Biochemist: The target is a bacterial HNH endonuclease: MAAWLYDKYPYIKSYLDKPKSLEELQRNVGKLEKGYEVHHIVEQTSAERDGYSREDIDAPDNLVRIPTLKHWEITGWYMAPRKDYSGLSPREYLRGKSWDVRRKVGLDALRKFEVLKP

The starting nanobody is: QVQLVESGGGLVQAGGSLKVSCAASGRTFGLAQMAWFRQAPGKEREFVSGIIFDILTAYADSVKGRFTISRDNTKNTVSLQMDSLKPEDTAVYYCAAGGRINLDFSPPEAYDYWGQGTQVTVSS

Here is the predicted structure of the unmutated complex.
């Protein structure tokens, strides 16, 4: 039990990070560390579905490094129906929307989950 | 939008084992955290065990070492293997689920969806 929990400690530790500035989250993208992973500000599944290029989706300006469990929570948030989106999931809501609208939703999600400073 | 259905309850002698299961159906995307609670007659509902995704688990002190929680995310099924059962484990066992992580697993308020419960009775 204790040894198993100890192996998962980096996920717990990173989940408790204080929110960071966008500049810091983007600067950290190149740093490999257990408990963190690279996350797309404009959510890649919906953007690729709507024909945005991989070049734009994977551009450094669209990448942040965030805690792994926050990434999984935000992924689930994109997929679940929300009252704020009239019963649509955020991913359904974003169909046909502009890059700027997608980016606003992505940044709002990062704030909601306490990854990005308000 | 999510239904939780427990199964596997029953009558068992002290020292025996039982496995309860919970299946989630409906719009089950984004269930980050699932848990088992139990309620004995005349007592408040109490936390038994929880799991975040399929990687972080927690147990109430009273069941630690005897109960094992597991989760199959592809089927959205959570199970509780209960070994070395005691009469004090007699209760209705409830499955719970939520979309946000709460690292303090125990507050019932952390969970948005609840099952109807399954009875576990441990005879002495």
């Amino acid at each position: 039990m204790a040894a198993w929990l100890y192996d998962k400690y980096p996920y717990i530790k990173s989940y408790l990070d204080k929110p960071k500035s966008l500049e810091e989250l983007q600067r950290n993208v190149g740093k490999l560390e257990k408990g963190y992973e690279v996350h797309h500000i404009v959510e890649q599944t919906s953007a690729e579905r709507d024909g945005y290029s991989r070049e734009d989706i994977d551009a450094p300006d669209n990448l942040v490094r965030i805690p792994t469990l926050k990434h999984w929570e935000i992924t689930g948030w994109y997929m679940a129906p929300r009252k704020d989106y009239s019963g649509l999931s955020p991913r359904e809501y974003l169909r046909g929307k502009s890059w700027d609208v997608r980016r606003k939703v992505g940044l709002d999600a990062l704030r909601k989950f306490e990854v990005l400073k308000p | 939008q999510v239904q939780l259905v427990e199964s596997g309850g029953g009558l068992v002698q002290a020292g025996g084992s039982l496995k309860v299961s919970c299946a989630a159906s409906g719009r089950t995307f984004g269930l980050a955290q699932m848990a088992w609670f139990r309620q004995a007659p005349g007592k408040e509902r109490e936390f038994v065990s929880g799991i975040i995704f399929d990687i972080l688990t927690a147990y109430a002190d009273s069941v630690k070492g005897r109960f094992t929680i597991s989760r199959d995310n592809t089927k959205n099924t959570v199970s509780l293997q209960m070994d070395s059962l005691k009469p004090e484990d007699t209760a209705v066992y409830y499955c719970a689920a939520g979309g946000r992580i709460n690292l303090d697993f125990s507050p019932p308020e952390a969970y948005d969806y609840w099952g109807q419960g399954t009875q576990v009775t441990v005879s002495s």

Where do they meet?

Structural biologist: All structures and binding outcomes here are computed, not measured. Numbering runs sequentially along each chain, with no antibody scheme. The site is mostly helical, with a hydrophobic patch formed by the target's Tyr11, Ile12, Tyr15, Leu16, Leu69 and Trp72. The binder covers it with Phe53, Ile55 and Leu56 from CDR2, and Ile101 and Leu103 from CDR3, while its Arg100 forms a salt bridge with target Glu73. In CDR1, Arg27 pairs with target Glu92 and Phe29 rests on target Met79.

Biochemist: What does Ile55Tyr + Tyr59Thr do to the binder?

Structural biologist: It is predicted to be very damaging. Ile55 originally lies against target Tyr11 and Trp72, while Tyr59 makes no consistent contact. The variant cannot be placed reliably, so there are no new contacts to explain the loss.

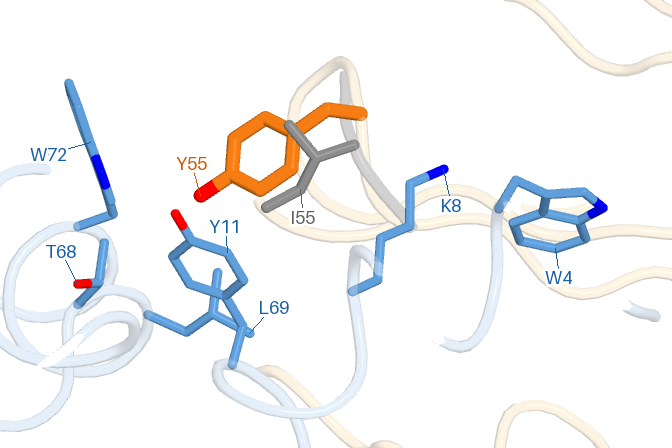
Ile55Tyr, with the old side chain gray, the new one orange, and target residues including Tyr11 and Trp72 blue. In every panel, a dashed line is a polar contact in that particular model; the description keeps to bonds found in a majority of the models.

Biochemist: And Gly99Asn + Ile101Leu, again from the starting design?

Structural biologist: That is a far poorer predicted binder, with no dependable pose. Gly99 only grazes target Glu73, but Ile101 sits against target Tyr15, Leu69 and Glu73, with a backbone hydrogen bond to that glutamate. Leucine branches differently and may fit badly, though the asparagine could also be responsible.

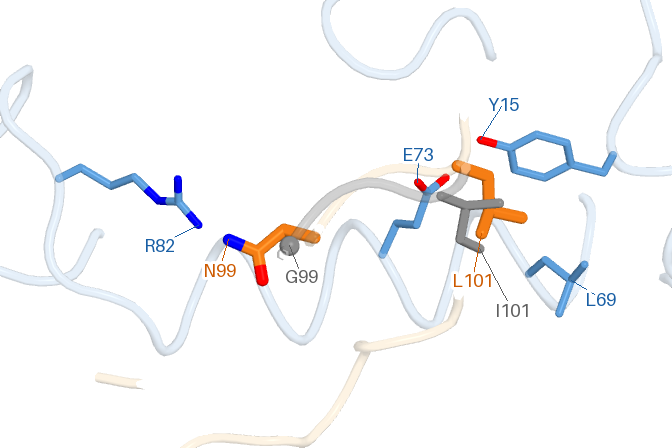
Gly99Asn + Ile101Leu near target Tyr15, Leu69, Glu73 and Arg82.

Biochemist: What about Gly99Leu alone?

Structural biologist: It is predicted to boost binding, giving a new best design so far. The contacts don't explain why, since leucine, like glycine, only brushes target Glu73. Replacing a flexible glycine may steady CDR3.

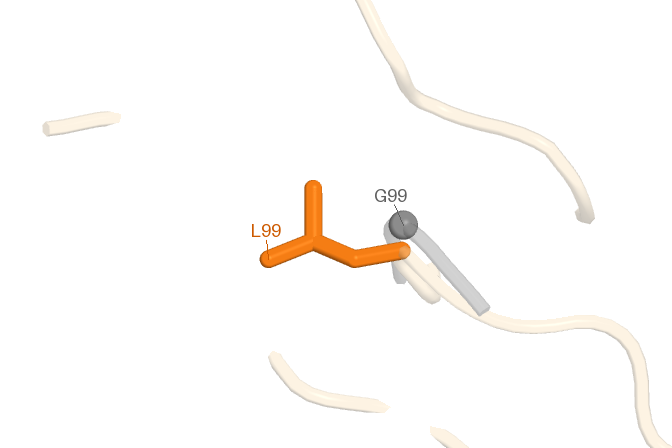
Gly99Leu, with no target residue close enough to draw.

Biochemist: With Leu99 in place, how does Gly30His + Ile55Met + Ile101Tyr fare?

Structural biologist: It is predicted to bind much more weakly, and its placement is uncertain. Gly30 hardly reaches target Gly76, but both isoleucines lie on the hydrophobic patch, and in this background Ile55 also has a backbone hydrogen bond to target Lys8. Tyrosine may be too bulky at 101, but this trial cannot separate the mutations.

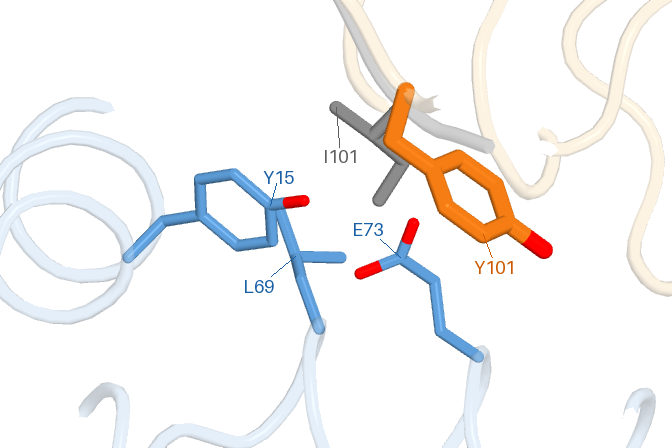
Ile101Tyr overlaid on the earlier pose, beside target Tyr15, Leu69 and Glu73.

Biochemist: How about Ile55Leu + Leu56Ile + Ile101Val?

Structural biologist: Together they are predicted to be advantageous, and all three carry forward. Leu55 lies against target Lys8, Tyr11 and Trp72, giving up the Leu69 contact and the hydrogen bond to Lys8. Ile56 keeps target Ile12 but leaves Lys8. Val101 loses target Leu69, retains Tyr15 and Glu73, and adds a backbone hydrogen bond to Tyr15. All remain aliphatic, so I infer a better fit of shape, without crediting any one mutation.

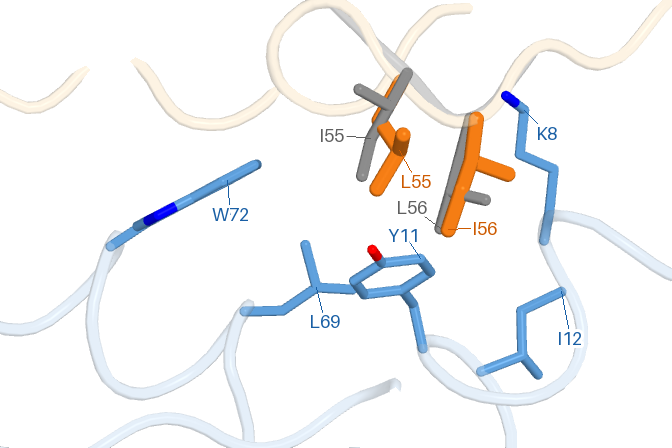
Ile55Leu + Leu56Ile among target Lys8, Tyr11, Ile12, Leu69 and Trp72.

Biochemist: What happens with Leu55Arg?

Structural biologist: It is predicted to diminish binding, so leucine stays. Arginine keeps target Trp72 but loses Lys8 and Tyr11, and a new contact between binder Ile56 and target Leu69 does not compensate. A positive charge probably sits poorly on an aromatic surface beside a lysine.

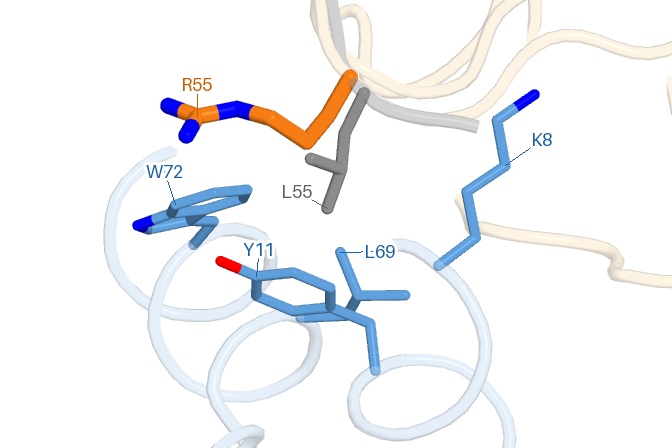
Leu55Arg beside target Lys8, Tyr11, Leu69 and Trp72.

Biochemist: And Val101Lys?

Structural biologist: The predicted damage is large, and no trustworthy pose emerges. Valine nestles against target Tyr15 and Glu73, with backbone hydrogen bonds to both. Lysine might seem a natural partner for the glutamate, but this spot appears to need a compact, nonpolar side chain that lets the backbone approach closely.

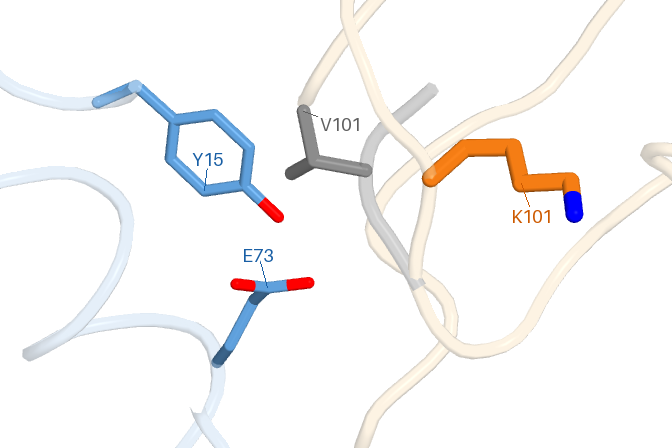
Val101Lys superimposed on the earlier pose, with target Tyr15 and Glu73.

Biochemist: What does Phe53Met do?

Structural biologist: It makes a much poorer predicted binder. Phenylalanine touches target Leu69, Trp72 and Glu73, whereas methionine trades Glu73 for Thr68. Elsewhere, binder Arg27, Leu55 and Leu103 lose their contacts with target Pro81, Trp72 and Tyr15, respectively. The rigid ring may seat the whole interface in a way a flexible chain cannot.

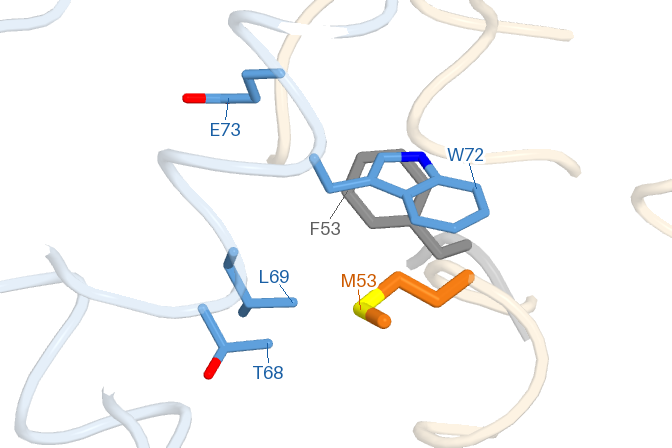
Phe53Met with target Thr68, Leu69, Trp72 and Glu73.

Biochemist: What comes of Phe53Tyr + Leu55Ile + Leu103Phe?

Structural biologist: Binding is predicted to be far weaker. Tyr53 keeps target Leu69 and Trp72 but exchanges packing against Glu73 for a hydrogen bond to its backbone. Ile55 loses target Lys8, while Phe103 adds target Ile12 and Leu69 to leucine's Tyr15 and Leu16. Binder Val101 also loses its hydrogen bond to Tyr15. Added contacts need not mean a better fit, and these don't reveal which mutation is costly.

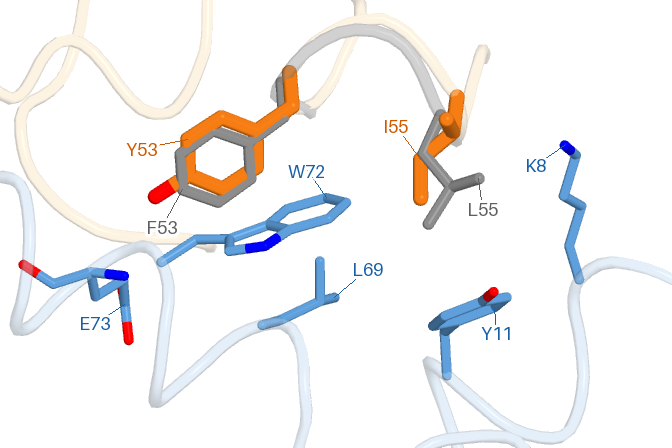
Phe53Tyr + Leu55Ile near target Lys8, Tyr11, Leu69, Trp72 and Glu73.

Biochemist: How does Arg100Ile compare with the best design so far?

Structural biologist: It is predicted to diminish binding sharply, leaving no reliable pose. Arginine forms the salt bridge with target Glu73 and leans on target Phe113. Isoleucine has neither the charge nor the reach, which suggests that this pairing helps anchor CDR3.

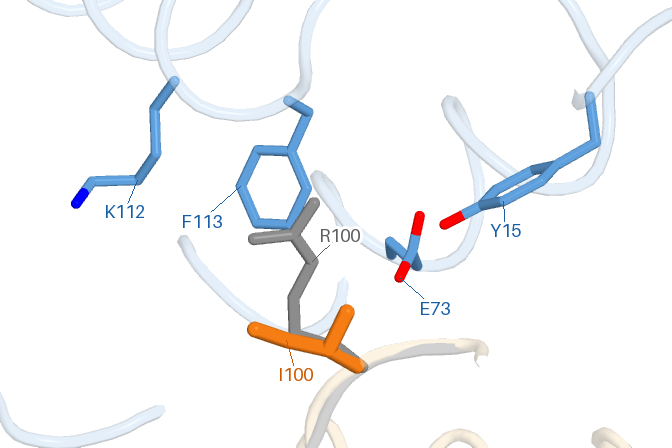
Arg100Ile laid onto the earlier pose, near target Tyr15, Glu73, Lys112 and Phe113.

Biochemist: And Phe29Leu + Phe53Val + Leu99Tyr?

Structural biologist: That combination is predicted to be highly damaging, and the binder shifts position. Leu29 keeps target Met79 and adds Thr75, and Tyr99 meets target Gly76 where leucine only skimmed Glu73. Of phenylalanine's partners, Val53 retains just Trp72, which binder Leu55 no longer touches. Losing the ring at 53 is a plausible cause, given Phe53Met, but is not isolated here.

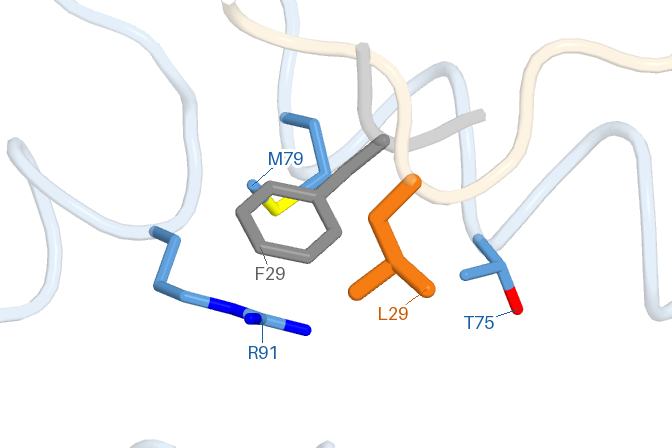
Phe29Leu near target Thr75, Met79 and Arg91, with the old binder laid onto the new pose.

Biochemist: What about Ala32Phe + Leu55Glu?

Structural biologist: The variant is predicted to bind much more weakly and has no convincing placement. Ala32 scarcely touches target Glu73, so a large ring there might crowd the interface. Glutamate at 55 puts a charge where leucine covers target Tyr11 and Trp72, a cost that nearby Lys8 may not repay. Either could be responsible.

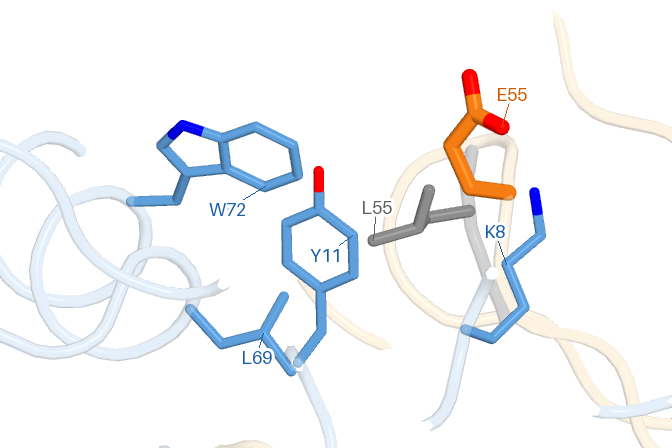
Leu55Glu overlaid on the earlier pose, with target Lys8, Tyr11, Leu69 and Trp72.

Biochemist: How does Phe29Ala + Leu103Phe turn out?

Structural biologist: It is a better predicted binder and becomes the best design so far. Ala29 still touches target Met79 despite its size. Phe103 keeps target Tyr15, leaves Leu16, and reaches Ile12 and Leu69. Binder Val101 loses its hydrogen bond to Tyr15, but Arg100 gains one and also packs against Glu73. The ring may fill the hydrophobic patch more fully, although Phe103 also appears in the unfavorable combination with Tyr53 and Ile55, and the credit here belongs to the pair.

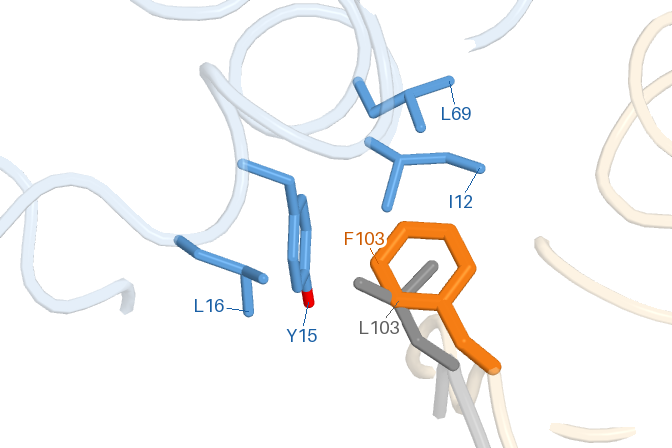
Leu103Phe among target Ile12, Tyr15, Leu16 and Leu69.

Biochemist: From there, what does Ala29Pro + Gly30Met + Val101Ile do?

Structural biologist: It is predicted to bind more weakly. Pro29 adds target Gly76 and Ala80, Met30 reaches target Thr75, and Ile101 regains target Leu69. However, binder Arg27 loses Pro81, and binder Arg100 loses its Tyr15 hydrogen bond and its packing against Glu73. The new contacts may come at the expense of more useful ones.

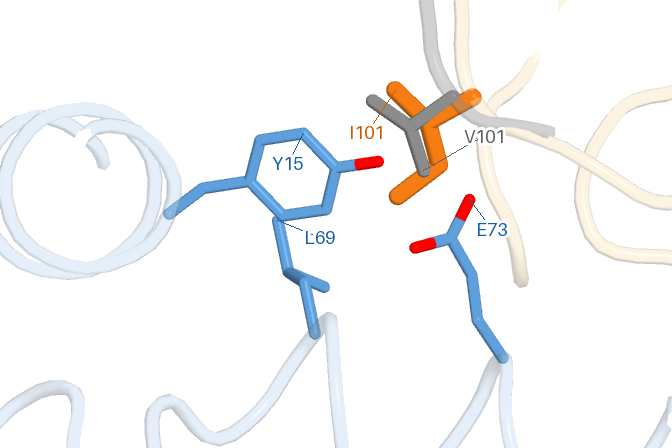
Val101Ile beside target Tyr15, Leu69 and Glu73.

Biochemist: And Pro108Glu + Asp112Gln?

Structural biologist: They are predicted to be tolerated, with essentially no change, and are not carried forward. Neither CDR3 position has a consistent target contact before or after, which probably explains the indifference.

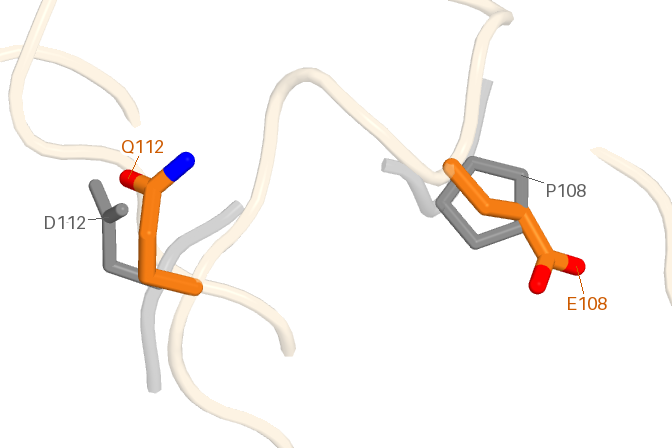
Pro108Glu + Asp112Gln, with no target residue near enough to show.

Biochemist: Which design is best overall?

Structural biologist: The one carrying Phe29Ala + Ile55Leu + Leu56Ile + Gly99Leu + Ile101Val + Leu103Phe. It is predicted to bind far more tightly than the start, with a confidently modelled interface.

Its sequence is: QVQLVESGGGLVQAGGSLKVSCAASGRTAGLAQMAWFRQAPGKEREFVSGIIFDLITAYADSVKGRFTISRDNTKNTVSLQMDSLKPEDTAVYYCAAGLRVNFDFSPPEAYDYWGQGTQVTVSS

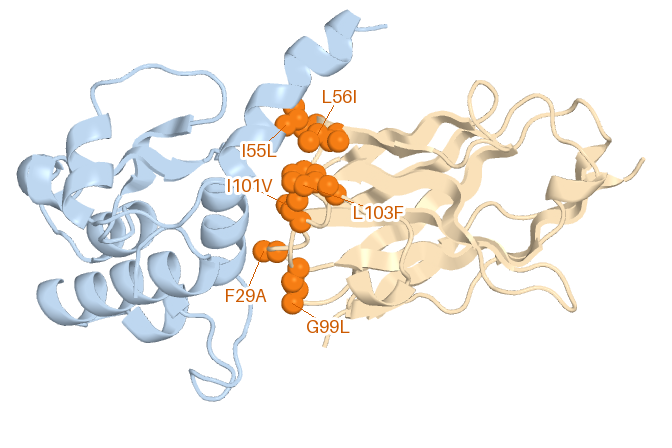
The final complex, with the target pale blue, the binder pale orange, and side chains that differ from the start as orange spheres.

Biochemist: So what does this target want from a binder?

Structural biologist: The predictions favor a closely fitted hydrophobic surface supported by salt bridges. In CDR2, that means phenylalanine at 53 against target Leu69, Trp72 and Glu73, with aliphatic Leu55 and Ile56 covering target Lys8, Tyr11, Ile12 and Trp72. In CDR3, they favor leucine over glycine at 99, arginine at 100 for target Glu73, and a compact, beta-branched residue such as valine at 101. Phenylalanine at 103, spanning target Ile12, Tyr15 and Leu69, is favored together with alanine at 29. Binder Arg27 pairs with target Glu92, though no trial tests its importance.

The predictions argue against a positive charge at 55 or 101, removing the ring at 53, and replacing Arg100 with a short nonpolar side chain. Tyrosine at 53, 55 or 101 and glutamate at 55 also look unpromising, but that evidence comes only from combined mutations.